# Minibinder design against SecB

Target, the protein-export chaperone SecB from Bacillaceae: MAESKELIDLPDPDDSISYKEFVSNIEIDSVNIRKLNMESVVAPNEIANLMKDGDRIEIDLEHEFKLEKRLEENNSFFALGIVQVAARVKNNVLFLIEVELVIEYDTSLSKQVIPDEIYNDFVQNNVPVNLWPYAREAIQSGTTRMGYPPLTIRPYRVLM

Starting binder, 63 residues: RRRQRYYLYVFPDEDDVDDDGRRRIRWIYIALDDDDDDYDVTVYEKLENSRNFTLLDARRVRR

This is the structural model for those sequences.
Amino acid sequence: MAESKELIDLPDPDDSISYKEFVSNIEIDSVNIRKLNMESVVAPNEIANLMKDGDRIEIDLEHEFKLEKRLEENNSFFALGIVQVAARVKNNVLFLIEVELVIEYDTSLSKQVIPDEIYNDFVQNNVPVNLWPYAREAIQSGTTRMGYPPLTIRPYRVLM
Amino acid sequence: RRRQRYYLYVFPDEDDVDDDGRRRIRWIYIALDDDDDDYDVTVYEKLENSRNFTLLDARRVRR
Repeated sequence: MAESKELIDLPDPDDSISYKEFVSNIEIDSVNIRKLNMESVVAPNEIANLMKDGDRIEIDLEHEFKLEKRLEENNSFFALGIVQVAARVKNNVLFLIEVELVIEYDTSLSKQVIPDEIYNDFVQNNVPVNLWPYAREAIQSGTTRMGYPPLTIRPYRVLM
Repeated sequence: RRRQRYYLYVFPDEDDVDDDGRRRIRWIYIALDDDDDDYDVTVYEKLENSRNFTLLDARRVRR
């Protein structure tokens, strides 16, 4: 059974939309913070007096981007970005930041069937680029407000 | 999930004081990315009991 039933169900190549065409017909409607949580467990001035030579704070940044929902009747869709920062010394938490961002896109491509693969590629390759500046600002301002030097995170890199 | 990693070093120096006797404390970020051989170094200085950080240096270093 080398031939798949999915070949019959696939859009005709002449009718299918390319990724580039999809992206060209997308506009950002809004970006909103759904959740911003920050906690300073140990005050920075206490850290400066308590750390020994050679100690270092380890800061891990994790992120996830996913399709949140599709509102085809409104020609729109939503994506979610979650960025989490945790700072630790020897497994003791010093501070935490979590930001959840929701981005709404409007599309001019009404009544077209958009393959799931295009949405998946968009969430992997475009959504992070669109959301990263907001996460960067939240982390920079959050660290500053907690009394740490501003942490400016590195740019998001799209893997090809 | 993809990760970025940072290290933050804090160097309080009892002998490095300003004209008012306040210690200068250096805070140094090292930024690493799994996909990049280079790393970023950002150096801040804060006077003891001050709220303000002064950026002293920001550079990229090739590994």

The site comprises a target strand (I57 to E64), a stretch of target loop (G147 to L159) and a nearby helix that includes P44. The binder's first strand pairs with the target strand, while its other strands and loops face the target loop.

All structures and binding effects here are inferred by computation, and none has been measured. Each step mutates the template, the best binder so far. Mutations always refer to the binder, and target residues are identified as such.

## 1. W27I and Y29I

With W27I and Y29I, the binder is predicted to bind more weakly. On its second strand, W27 lies against target P44, Y148 and P149, whereas isoleucine keeps only P149. Y29 covers target I59 and P149 to L151 and hydrogen-bonds to the P149 backbone, but its replacement only grazes the prolines. The shorter side chains probably cannot span this hydrophobic surface.

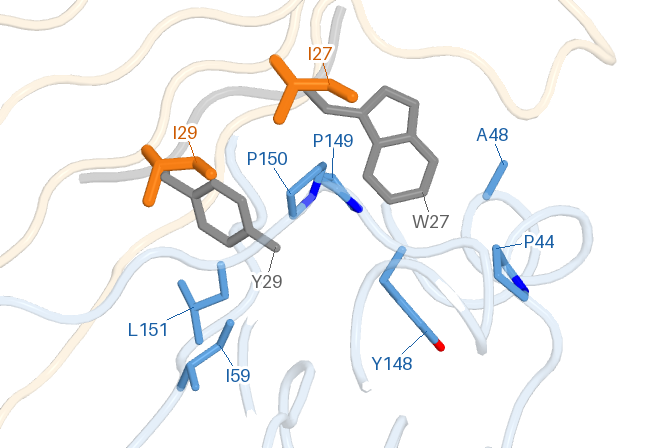
W27I and Y29I, with old side chains in gray, new ones in orange, and target residues including P44, I59, Y148 and P149 in blue. Throughout, dashed lines are the polar contacts of just the one model drawn; the description keeps to bonds found in a majority of the models.

## 2. Y44L and F53D

Y44L and F53D are predicted to destabilize the complex greatly, leaving no reliable binding mode. In the template, third-strand Y44 rests on target P149 and P150, and loop residue F53 on target Y148 and P149. Both rings are removed, and aspartate brings a charge to a nonpolar patch, so either change could be responsible.

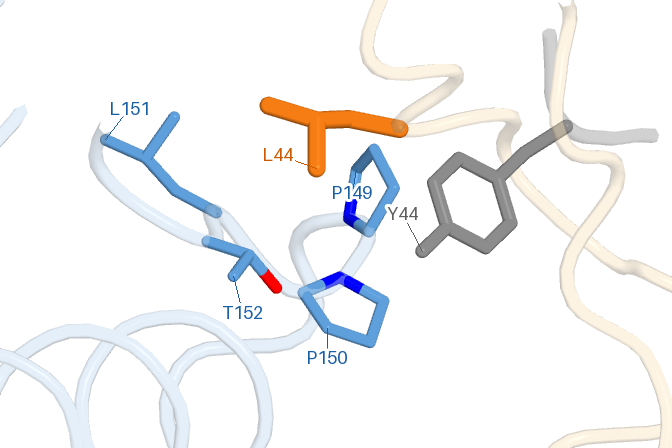
Y44L near target P149 and P150, with the variant overlaid on the template's pose.

## 3. R2Q and R60V

Predicted binding is about the same after R2Q and R60V. First-strand R2 leans on target L159, which glutamine only brushes. Valine at 60, on the fourth strand, removes a positive charge near target R154 and R157 and makes no lasting contact. Either both effects are small or they cancel.

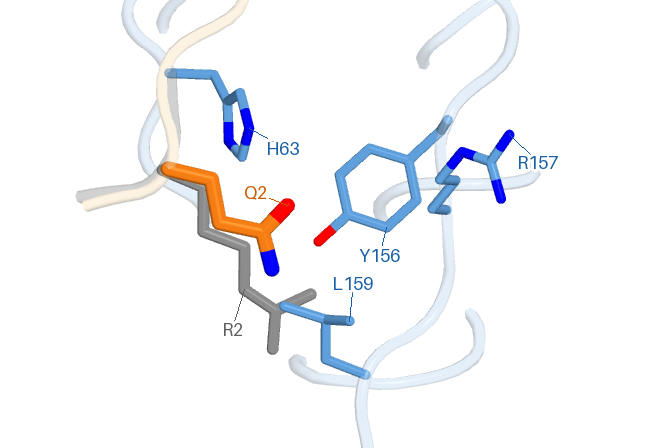
R2Q beside target H63, Y156, R157 and L159.

## 4. Q4E and W27N

The variant with Q4E and W27N is predicted to bind far more weakly, and it cannot be placed with confidence. In the template, Q4 pairs with target L61 and hydrogen-bonds to the target R154 backbone. Small, polar asparagine is a poor substitute for W27's broad ring, a plausible cause, though this step cannot separate the mutations.

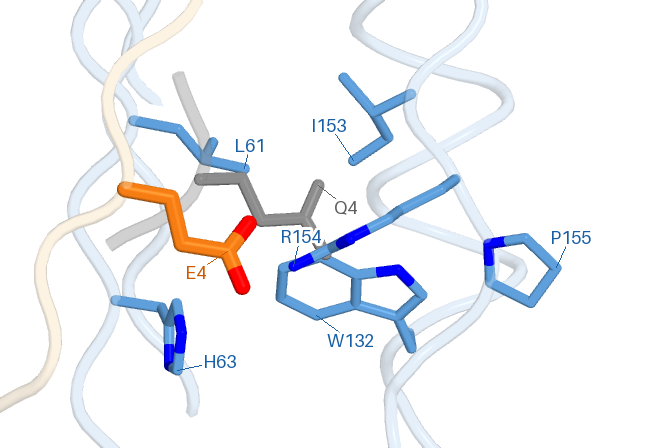
Q4E among target L61, H63, W132 and R154.

## 5. Y29M and R60V

Together, Y29M and R60V are predicted to destabilize the complex. Methionine keeps target I59 and L151 but loses the packing on both target prolines and the backbone hydrogen bond. Binder W27 also loses target Y148. Since R60V was part of a neutral pair in step 3, the missing tyrosine is the likelier cause.

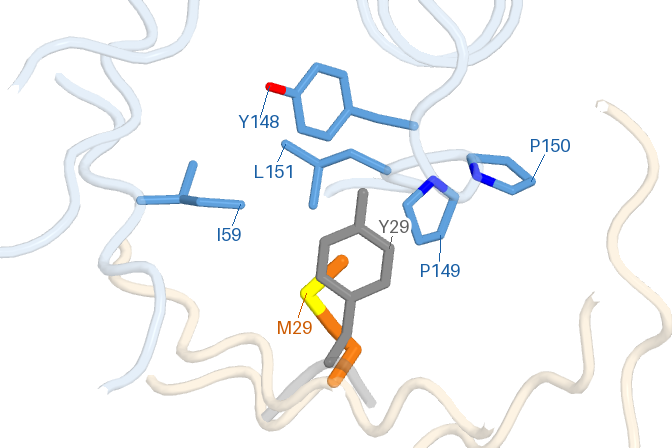
Y29M near target I59, P149, P150 and L151.

## 6. R5W and Y7K

R5W with Y7K is predicted to bind much more weakly, with no dependable pose. Both sit on the pairing strand, where R5 forms a salt bridge with target D60 and Y7 lies across target R56 and E58. Tryptophan cannot keep that bridge, and lysine may be repelled by target R56.

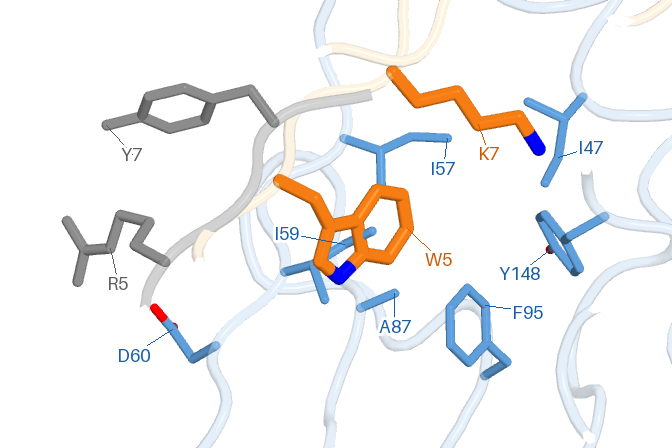
R5W and Y7K overlaid on the template's pose, with target I57, I59 and D60 among the residues drawn.

## 7. Q4E and L32P

Q4E and L32P are predicted to stabilize the complex, and this variant becomes the template. E4 still pairs with target L61 and trades glutamine's hydrogen bond for a salt bridge with target R154. Loop residue 32, formerly just grazing that arginine, now hydrogen-bonds to it through the backbone. Binder R5 gains a bridge to target E58, while binder D36 loses its bridge to target R154.

Neither mutation can claim the gain alone. However, E4 is evidently tolerated, which points to W27N as the problem in step 4.

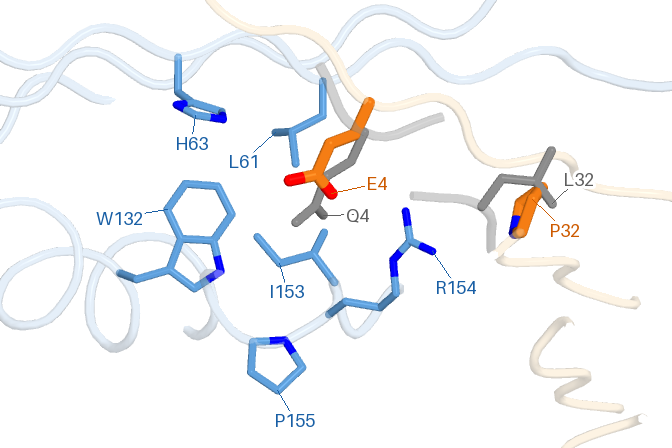
Q4E and L32P with target L61, H63, W132 and R154.

## 8. R5K and Y29D

A large destabilization is predicted for R5K and Y29D, and no trustworthy pose emerges. Lysine keeps the positive charge, though it may not span target E58 and D60 as arginine does. Aspartate replaces Y29's ring with a charge facing hydrophobic residues, which seems the greater liability given steps 1 and 5.

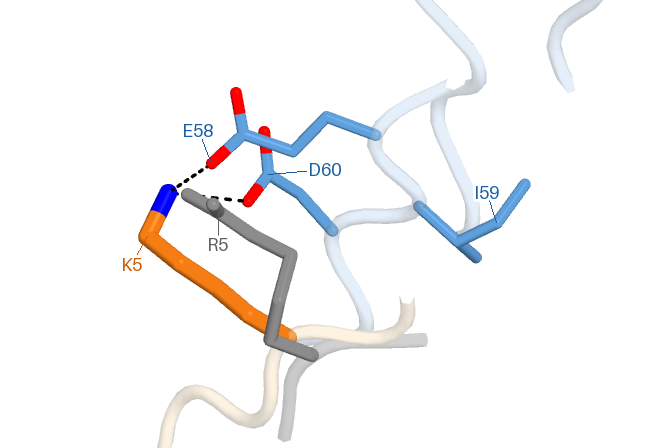
R5K opposite target E58, I59 and D60.

## 9. E4Y and L8E

Carrying E4Y and L8E, the binder is predicted to bind far more weakly, and its position becomes uncertain. Tyrosine is bulkier than E4 and cannot form its salt bridge with target R154. L8 pairs with target I57 and nestles against its side chain, a setting that probably suits glutamate poorly.

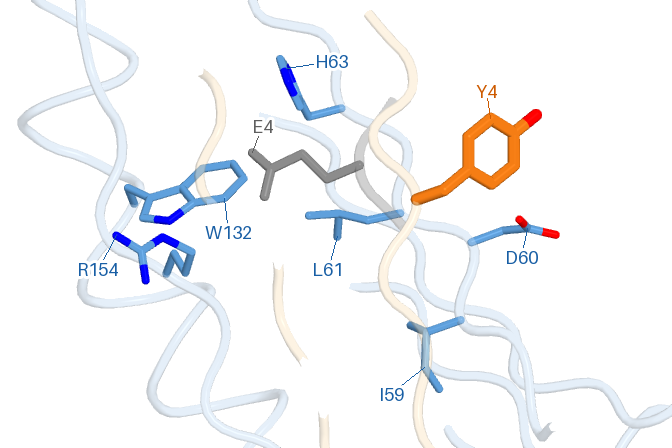
E4Y near target L61, H63, W132 and R154.

## 10. D33S and R62P

D33S and R62P leave predicted binding essentially unchanged. Serine gives up a loop salt bridge with target R157, and fourth-strand position 62 has no stable target contact either way. The bridge appears dispensable, perhaps because solvent-exposed ion pairs contribute little individually.

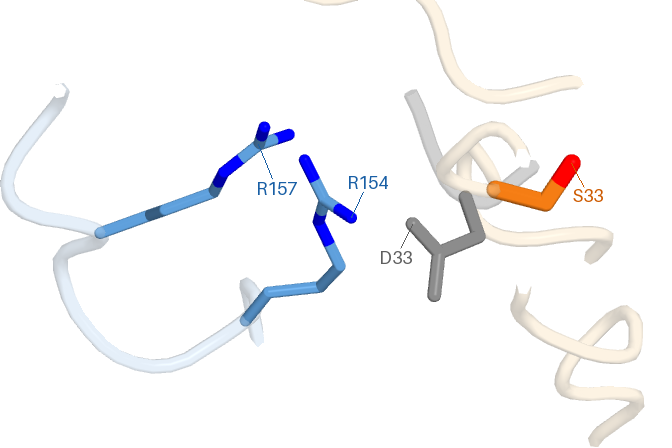
D33S beside target R154 and R157.

## 11. D19E and A31G

The D19E and A31G variant is predicted to bind more tightly and takes over as the template. Loop position 19 has no persistent target contact before or after, and glycine removes second-strand A31's glancing touch on target R154. These contacts do not explain the gain. It may be indirect, as binder P32 now packs against target R154, binder D36 bridges to it again, and binder Y6 regains target L151.

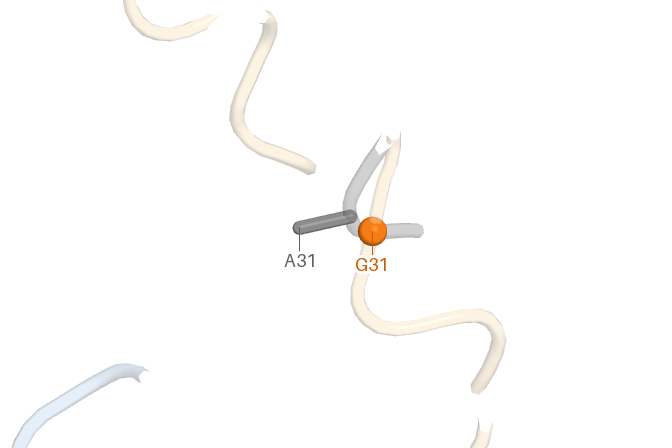
A31G, with no target residue close enough to be drawn.

## 12. R3H and P32S

R3H and P32S are predicted to destabilize the complex. Histidine keeps R3's first-strand contact with target E62 and adds a hydrogen bond to target D60, but is mostly uncharged beside these acids. Serine loses proline's packing against target R154, and binder D38 loses its bridge there. Reduced charge or a looser loop could each outweigh the new bond.

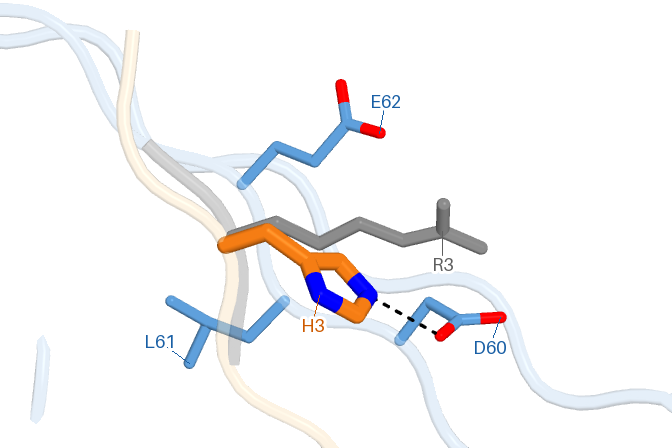
R3H facing target D60, L61 and E62.

## 13. Y39V and F53Y

Y39V with F53Y makes little difference to predicted binding. Y53 keeps the ring on target Y148 and P149 and adds a hydrogen bond to the target G147 backbone. On the third strand, valine loses Y39's faint contact with target R154, and binder D38 and D40 lose their bridges to it, although binder D34 gains one. Gains and losses may offset each other.

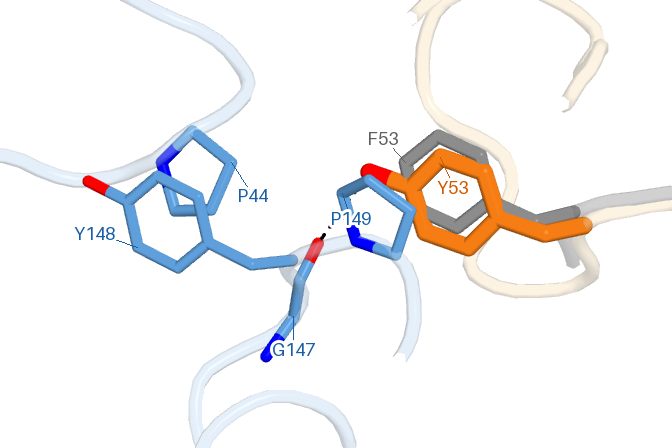
F53Y near target P44, G147, Y148 and P149.

## 14. E4Q and L47P

The complex is predicted to be about as stable with E4Q and L47P. Glutamine retains the backbone pairing with target L61 but not the side-chain packing, and third-strand position 47 stays off the interface. E4 no longer bridges to target R154 in this template, which may be why its charge is expendable.

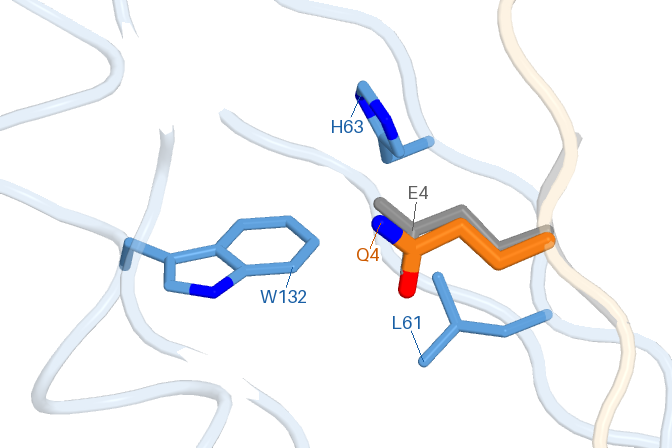
E4Q beside target L61, H63 and W132.

## 15. L8N and N49E

L8N and N49E give a design predicted to bind much more weakly. Asparagine preserves both pairing and contact with target I57, but sets a polar amide against a hydrocarbon side chain. Elsewhere, binder Y6 loses target L151, and two bridges to target R154 disappear. Loop position 49 makes no consistent target contact, so L8N is the stronger suspect.

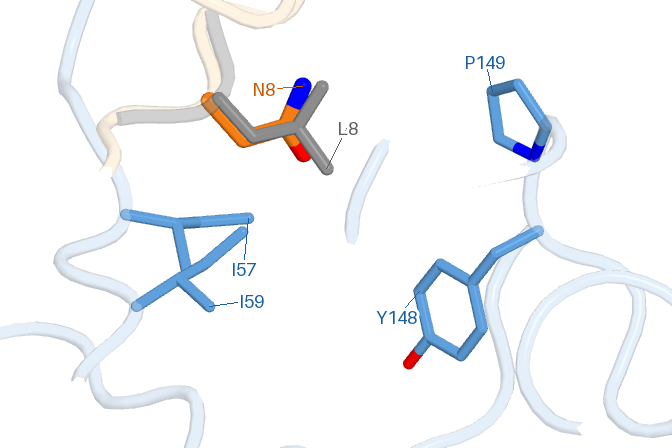
L8N among target I57, I59, Y148 and P149.

## 16. F11I and F53Y

With F11I and F53Y, the binder is predicted to bind more tightly, and both mutations enter the template. Y53 again adds a hydrogen bond to the target G147 backbone while keeping its ring contacts. First-strand position 11 has no lasting target contact, but its neighbor V10 now reaches target I47. Because F53Y was in a neutral pair in step 13, it cannot be credited alone.

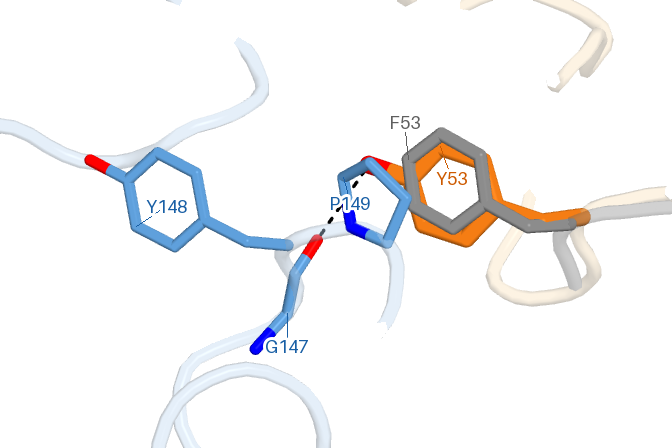
F53Y with target G147, Y148 and P149.

## 17. Y6G and L8I

Y6G and L8I are predicted to destabilize the complex severely. Glycine still pairs with target I59, but loses Y6's packing on target L151 and I153 and its hydrogen bond to the target R154 backbone. It also favors strands poorly. Isoleucine keeps target I57 and adds target I59 and F95, so the damage probably comes from position 6.

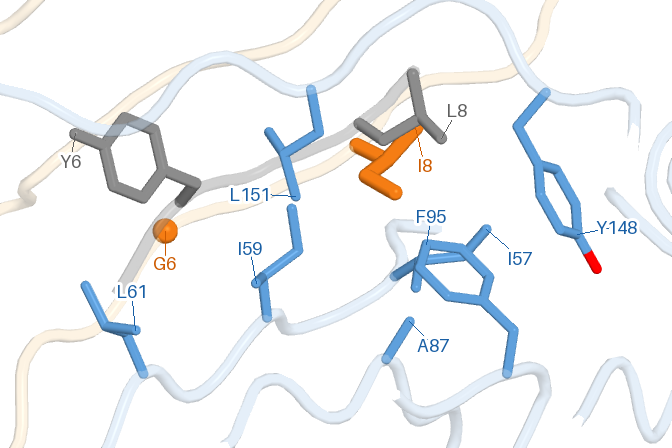
Y6G and L8I near target I57, I59, F95 and L151.

## 18. L8S and P12S

Weaker binding is predicted for L8S and P12S. S8 still pairs with and touches target I57, but offers much less nonpolar surface. Farther along the strand, S12 loses proline's slight contact with target A48. Binder Y9 also loses its hydrogen bond to target R56. The result fits a hydrophobic preference at 8, though P12S may contribute.

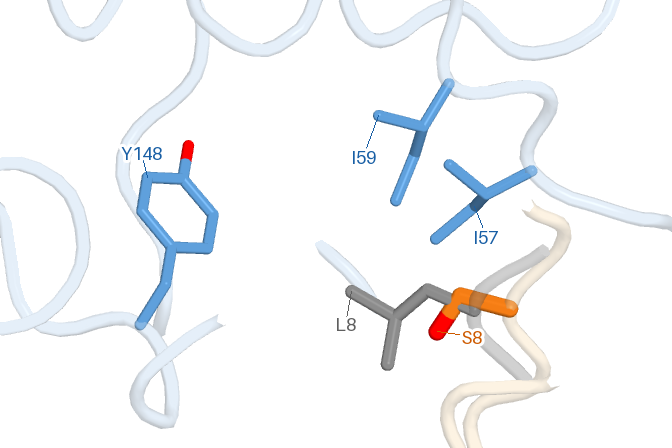
L8S beside target I57, I59 and Y148.

## What the target wants from a binder

The best design is the step 16 template, which carries Q4E, F11I, D19E, A31G, L32P and F53Y. It has a confidently modelled interface and is predicted to bind far more tightly than the start.

Final binder: RRRERYYLYVIPDEDDVDEDGRRRIRWIYIGPDDDDDDYDVTVYEKLENSRNYTLLDARRVRR

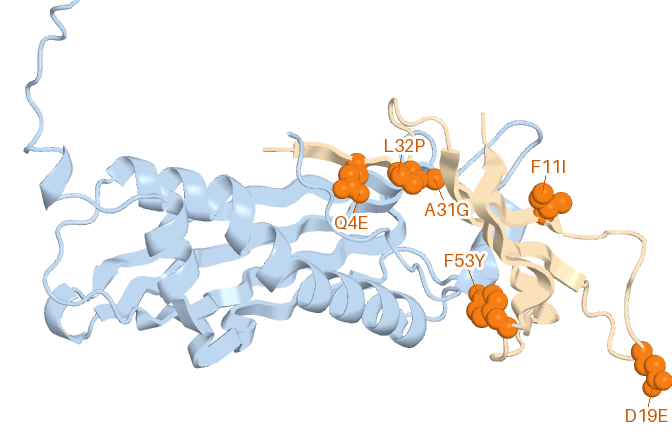
The final complex, with the target in pale blue, the binder in pale orange and side chains that differ from the start as orange spheres.

Mutations came in pairs, so preferences at single positions are inferences. The predictions favor a binder strand whose positions 4, 6 and 8 pair with target L61, I59 and I57. Position 4 accepts glutamate or glutamine, 6 suits tyrosine, and 8 suits a hydrophobic residue such as leucine. On the strand's other face, R3, R5 and Y7 complement the target's acidic E58, D60 and E62.

They also favor aromatic rings around target Y148 to L151, supplied by binder W27, Y29, Y44 and either F53 or Y53. Both Y29 and Y53 add hydrogen bonds to the target backbone. Near target R154 and R157, the favored binder has P32 and several acidic residues, although individual salt bridges come and go.

The predictions argue most strongly against shrinking the rings at binder positions 6, 27 and 29, or putting polar or charged side chains at 8, 27, 29 and, as aspartate, 53. Keeping the backbone pairing is not enough when the hydrophobic packing around it is lost.